User: The target is an HPr family phosphocarrier protein from Clostridia.

Target sequence: MVTEKFTVKNEQGLHMRPAGVLSKAAAKYPCEVKLNVGDKQINAKSIMMIIGGCIKCGMEVEVVCNGEQETECLAELKELFLSGFGE

Starting nanobody, numbered sequentially: QVQLVESGGGLVQAGGSLRLSCAASGFISIYAPMAWYRQAPGKEREWVAAIIVRNDRTRYADSVKGRFTISRDNAKNTVYLQMNSLKPEDTAVYYCNVLNISDDFDVDHYWGQGTQVTVSA

Computed backbone of the complex, before any changes:
């Protein structure tokens, strides 16, 4: 299990486009991918659950990858968070 | 597919400046972040800065804010990293990276070969 925390810098939060990019990237990996936001735990492989999480600018998100290719998965998701999912 | 070629690395005194260039060939999506990473010997690769093709929005790691400036040449698929007030701790191999994000949310990763920056005391 590997984890890392990121602060969302996207002005519109993890809305449709960032949520789509995040969920599709996570879905490439066989490991479990969860987002911890406050007291919520969100399946990062589901665009609908990410959008439903109402993750806004300034919120801290803990990405949890657990299983096969967990390190590679976290590394890719980190790149996306740091670069704002192209926003 | 995208190919990335970095240049502009070298040896410089502390307090000096260098400008890195990354020339991209191939298709770059307007949604793509183009980024710089660096890796010092014995350390993990760390993100430095990014610029978004669509709107030239920039983002920086805290360790380089105020000293480094990322920019892009609109006429060419070239991204730059202007590095001022260099410190010995900035010594690393600097890598150009593109996260080529499609309209369908697919992400293709491209990396350059890296360019060495050495900052002497």
């Amino acid at each position: 299990m590997v984890t890392e925390k990121f602060t969302v810098k996207n002005e519109q939060g993890l809305h449709m486009r960032p949520a789509g990019v995040l969920s599709k990237a996570a879905a490439k990996y066989p490991c479990e991918v969860k987002l911890n936001v406050g007291d919520k735990q969100i399946n990062a492989k589901s665009i609908m659950m990410i959008i439903g999480g109402c993750i806004k600018c300034g919120m801290e998100v803990e990405v949890v990858c657990n299983g096969e290719q967990e390190t590679e998965c976290l590394a890719e998701l980190k790149e996306l968070f740091l670069s704002g999912f192209g926003e | 597919q995208v190919q990335l070629v970095e240049s502009g690395g070298g040896l410089v005194q502390a307090g000096g400046s260098l400008r890195l260039s990354c020339a991209a060939s191939g298709f770059i999506s307007i949604y793509a972040p183009m980024a710089w990473y660096r890796q010092a010997p014995g350390k993990e690769r760390e993100w430095v800065a990014a610029i978004i093709v669509r709107n030239d929005r920039t983002r920086y790691a805290d360790s380089v804010k105020g000293r480094f400036t990322i920019s892009r040449d609109n006429a060419k698929n070239t991204v730059y990293l202007q590095m001022n007030s260099l410190k010995p701790e900035d010594t690393a191999v600097y890598y150009c990276n593109v996260l080529n994000i499609s309209d369908d949310f697919d992400v293709d990763h491209y990396w350059g070969q890296g360019t060495q920056v050495t900052v002497s005391a």

Expert: All structures and outcomes here are computed predictions, not laboratory measurements.

User: The binder's H109, in CDR3, hydrogen-bonds to the target's E76 and E79 and rests against E76. Would H109F make predicted binding worse or better?

Expert: Worse, so the starting design remains the template. The mutant cannot be placed reliably on the target. Phenylalanine lacks histidine's hydrogen-bonding nitrogens, which probably matters beside two glutamates.

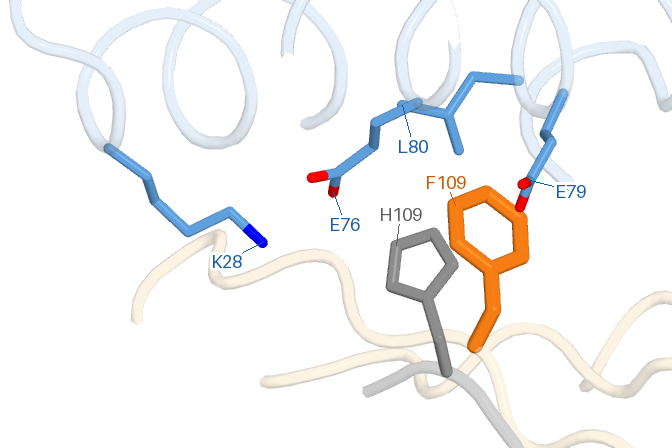
H109F on the template's pose near target E76 and E79, with the old side chain gray, the new orange and target residues blue. These views use one predicted model apiece and draw its polar contacts as dashes; the text follows the consensus of the predictions, so the two can differ.

User: I52, in CDR2, lies against the target's G86 and E87. Does I52H reduce the modelled hold?

Expert: Yes, greatly, and no dependable pose emerges. The histidine ring may be too bulky to sit against the end of the target's chain.

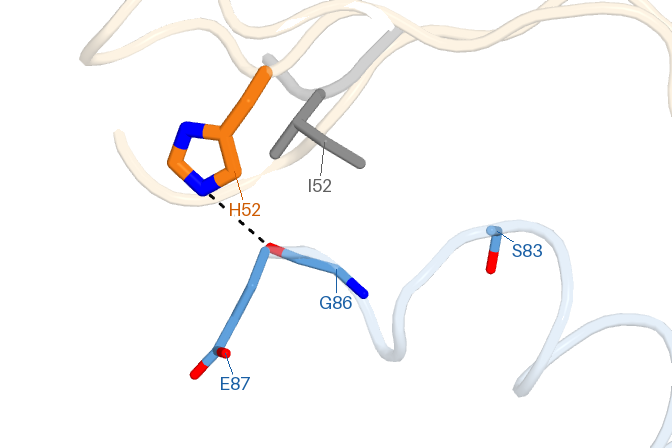
I52H beside target S83, G86 and E87.

User: D104, in CDR3, hydrogen-bonds through its backbone to the target's K24. Is D104Y expected to bind less well than the template?

Expert: Yes, far weaker binding is expected, with an uncertain pose. Tyrosine has the same backbone atoms, so that contact does not explain the loss. Aspartate may help shape the loop.

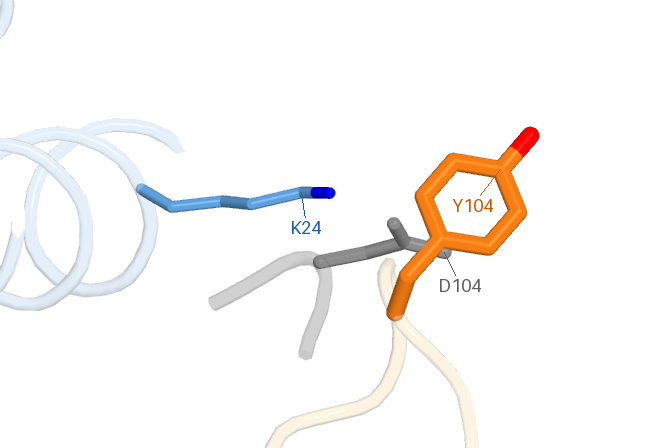
D104Y on the template's pose, with target K24.

User: Would D104E, at that same K24 contact, be worse or better in the predictions?

Expert: Worse, again without a trustworthy pose. Glutamate preserves the charge, so aspartate's shorter length seems to matter too.

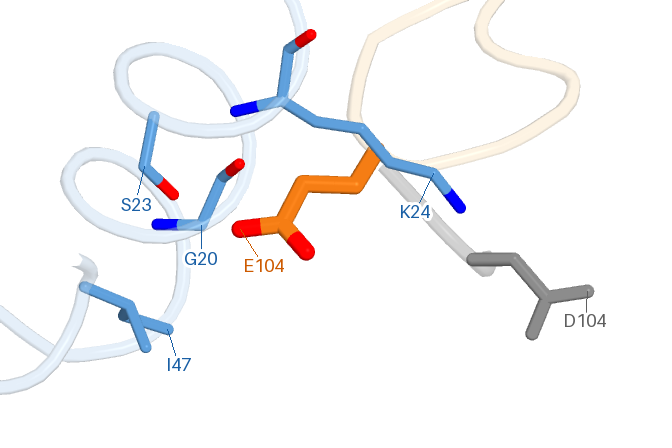
D104E on the template's pose, near target G20, S23 and K24.

User: R59, in CDR2, leans on the target's S83 and hydrogen-bonds to the backbone of E87. Does R59S loosen the predicted hold?

Expert: Yes, it does. Serine only grazes the target's K9 and L82, and the binder's R57 loses its salt bridge to E11. Serine is probably too short to replace arginine's contacts.

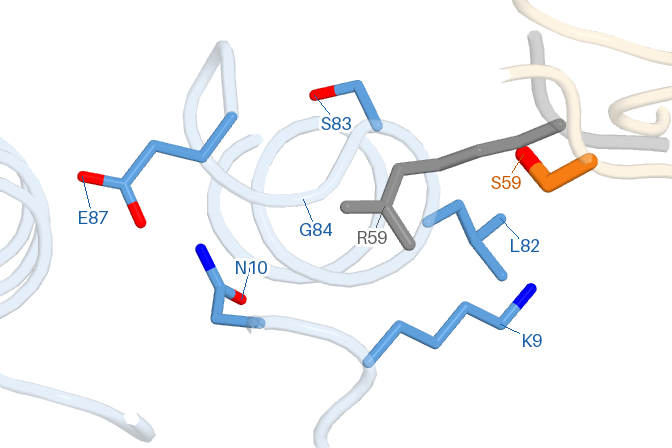
R59S with target K9, L82, S83 and E87.

User: Y31, in CDR1, sits against the target's R17. Is weaker binding predicted for Y31K?

Expert: Yes, weaker binding is predicted. Lysine finds no lasting contact, while the binder's L99 loses E79 and L80, and its I101 loses V21. An aromatic ring can stack against arginine, whereas lysine likely repels it.

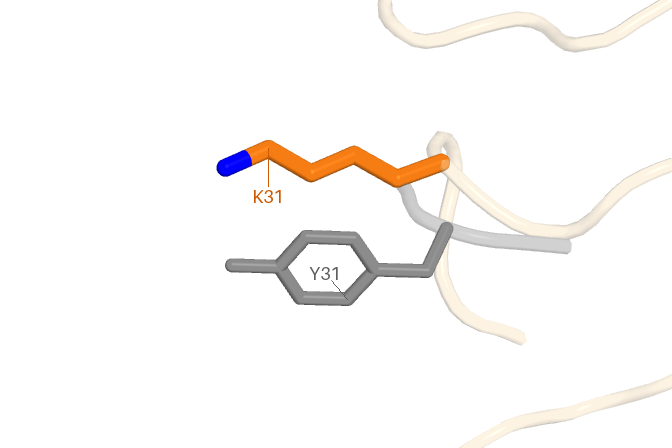
Y31K, with the template laid onto the mutant's pose and no target residue close enough to draw.

User: Back at I52, against G86 and E87, would I52T make computed binding worse or better?

Expert: Better, and this mutant becomes the template. Threonine touches the same two residues. Being smaller and more polar, it may suit their exposed backbone and carboxylates.

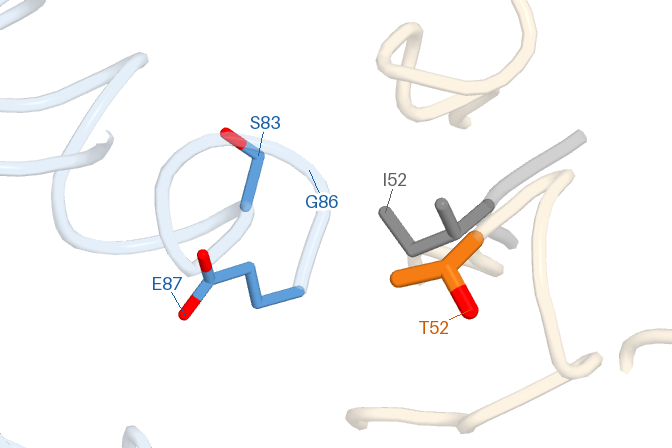
I52T beside target S83, G86 and E87.

User: With T52 now against G86 and E87, does T52V reduce the modelled hold?

Expert: Yes, the hold is reduced. Valine keeps both contacts, and the binder's R59 gains a hydrogen bond to the S83 backbone, but its D103 loses a backbone hydrogen bond to R17. Valine is about threonine's size, which suggests that the hydroxyl matters.

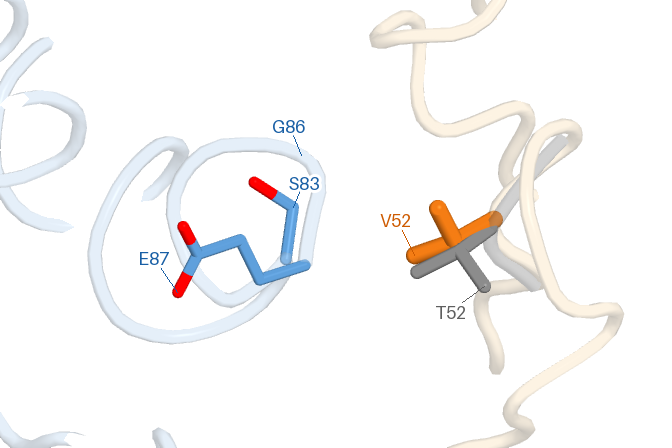
T52V beside target S83, G86 and E87.

User: Y31 still rests on R17. Would Y31L be predicted to bind less well?

Expert: Yes, much weaker binding is predicted. Leucine makes no stable contact. The binder's P33, L99 and I101 lose S83, E79 and F85 respectively, while its Y37, W47 and R59 pick up E79, S83 and G84. Since an uncharged replacement also fares poorly, tyrosine's aromatic side chain itself appears important.

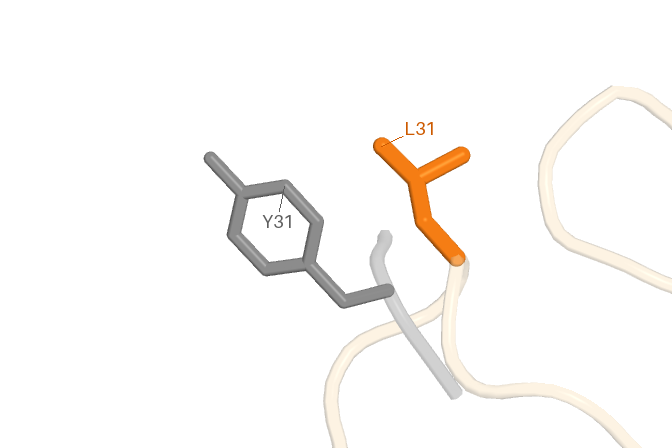
Y31L, with the template laid onto the mutant's pose and no target residue close enough to draw.

User: In this template R57, in CDR2, hydrogen-bonds to the backbone of the target's K9. Would R57V be predicted to bind worse or better?

Expert: Far worse. The binder adopts a different pose, where valine merely brushes the target's M48. Its side chain cannot hydrogen-bond, which may remove an anchor for the original orientation.

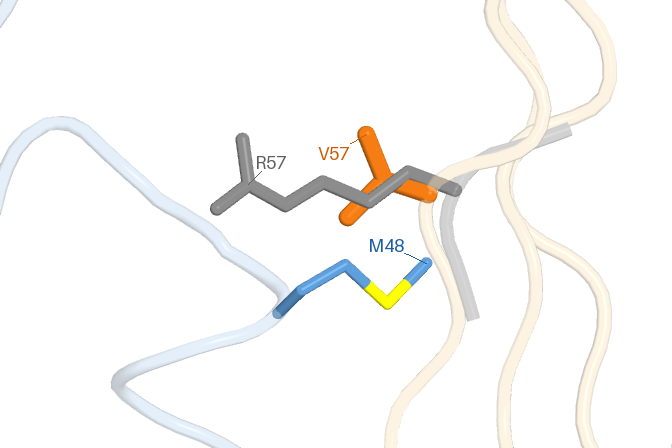
R57V near target M48, with the template laid onto the mutant's pose.

User: D106, in CDR3, forms a salt bridge with the target's K24. Does D106R weaken the predicted hold?

Expert: No, the hold is about the same, and the template keeps aspartate. Arginine lies against K24 without a salt bridge. That charge pair seems dispensable, perhaps because water competes for it.

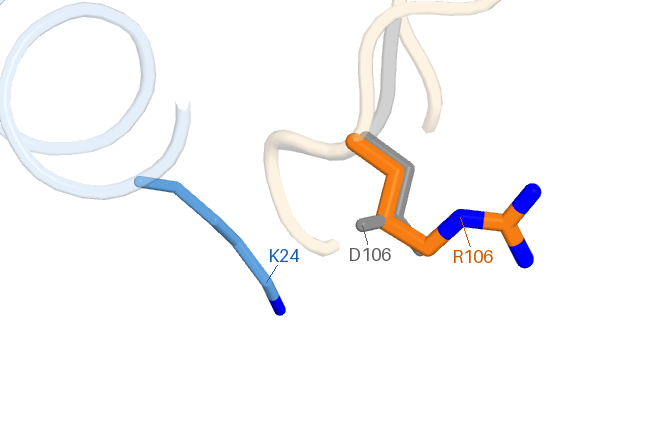
D106R with target K24.

User: Returning to R57 and its bond to the K9 backbone, is R57F expected to bind less well?

Expert: Yes, far weaker binding is expected, and the pose is unresolved. Both a small and a large nonpolar residue do badly, so arginine's charge or hydrogen bonding probably counts for more than bulk.

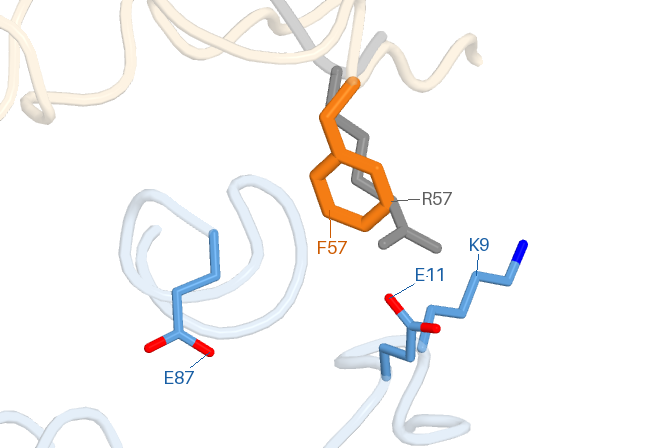
R57F on the template's pose, near target K9, E11 and E87.

User: A32, in CDR1, only skims the target's G86. Would A32S make modelled binding worse or better?

Expert: Better, so it joins T52 in the template. Serine touches G86 just as lightly, leaving the gain unexplained by contacts. Its hydroxyl might steady CDR1.

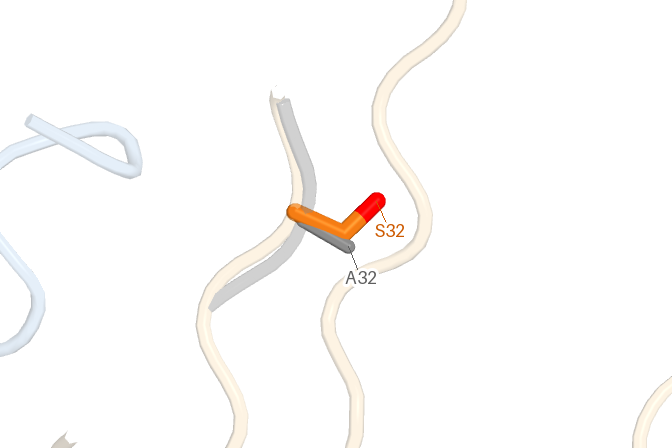
A32S, with no target residue close enough to draw.

User: H109 still hydrogen-bonds to E76 and E79. Does H109D reduce the computed hold?

Expert: Yes, severely. The binder shifts to another pose, with the aspartate against the target's R17. Repulsion from the two glutamates is the likely cause.

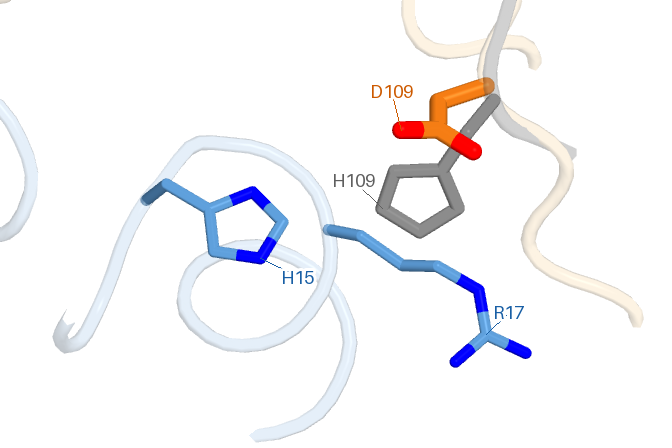
H109D near target H15 and R17, with the template laid onto the mutant's pose.

User: N100, in CDR3, has no consistent contact with the target. Would weaker binding be expected from N100Q?

Expert: No, comparable binding is predicted, and the template keeps asparagine. Glutamine also stays out of steady contact, so a slightly longer amide probably changes little.

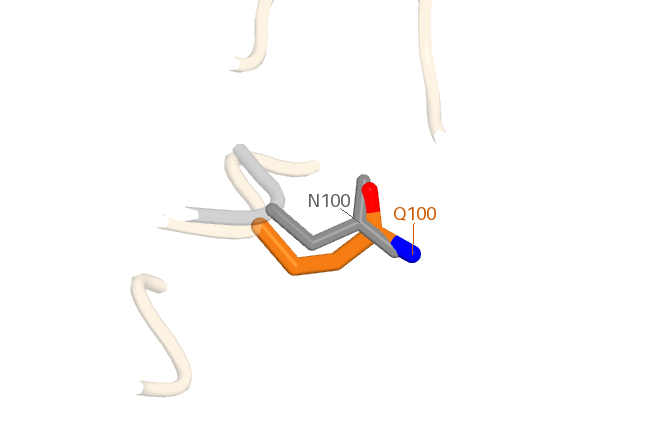
N100Q, with no target residue close enough to draw.

User: At T52, against G86 and E87, would T52L be worse or better in the predictions?

Expert: Far worse. Leucine touches both residues, but the binder's R59 comes off S83, and its R57 trades the K9 hydrogen bond for a salt bridge with E11. As with histidine, a bulkier side chain may crowd this spot.

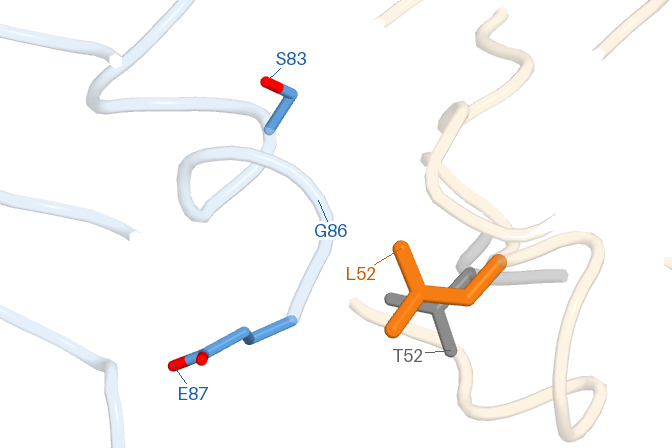
T52L beside target S83, G86 and E87.

User: Does H109R, replacing the histidine bonded to E76 and E79, reduce the predicted hold?

Expert: No, the hold becomes firmer, and this mutant is the new template. Arginine lies against E76 and forms salt bridges with both glutamates. The binder's V107 also gains a backbone hydrogen bond to K28, and its framework W111 settles against E79. Positive charge likely complements this acidic patch, consistent with the losses for phenylalanine and aspartate.

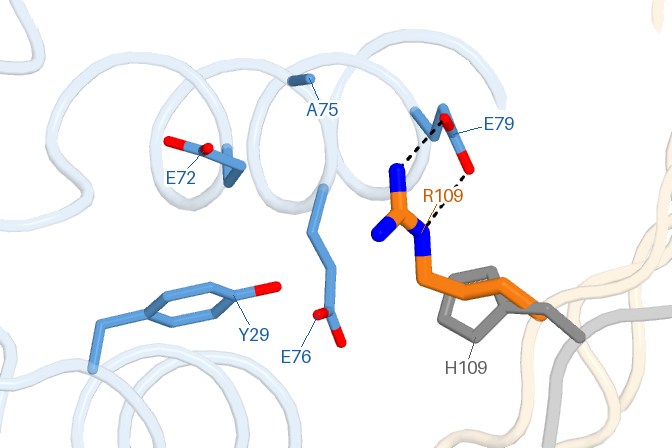
H109R with target Y29, E76 and E79.

User: Which design comes out best overall?

Expert: The one carrying I52T, A32S and H109R. It is predicted to bind far better than the starting nanobody, with a confidently modelled interface.

Its sequence: QVQLVESGGGLVQAGGSLRLSCAASGFISIYSPMAWYRQAPGKEREWVAAITVRNDRTRYADSVKGRFTISRDNAKNTVYLQMNSLKPEDTAVYYCNVLNISDDFDVDRYWGQGTQVTVSA

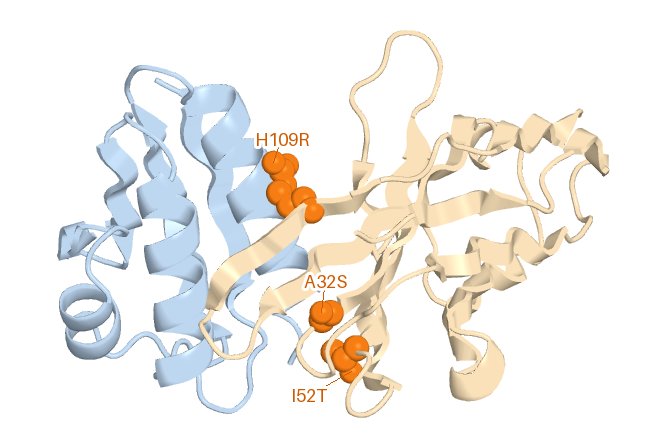
The final complex, with the target pale blue, the binder pale orange and the changed side chains as orange spheres.

User: What does this target want from a binder?

Expert: The predictions favor arginine at binder position 109, facing the target's helical E76 and E79. Against G86 and E87 they favor a small, polar threonine at 52, with arginine at 59 reaching S83 and the E87 backbone. They also favor tyrosine at 31 against R17, serine at 32 and aspartate at 104. Arginine at 57 is worth keeping, although it is not among the final design's contacts.

Much of the remaining modelled interface is nonpolar. The binder's L99 and V107 cover L80, I101 and F105 cover V21, and P33, W47 and A50 meet L82 or S83, while the backbone of residues 102 to 104 hydrogen-bonds to R17 and K24. Of these positions only 104 is varied, so the preferences of the others are untested. Position 100 tolerates glutamine, and 106 tolerates a charge reversal.

The predictions argue against acidic or nonpolar residues at 109, bulky or purely nonpolar ones at 52, nonpolar ones at 57, shortening R59, and replacing Y31 or D104.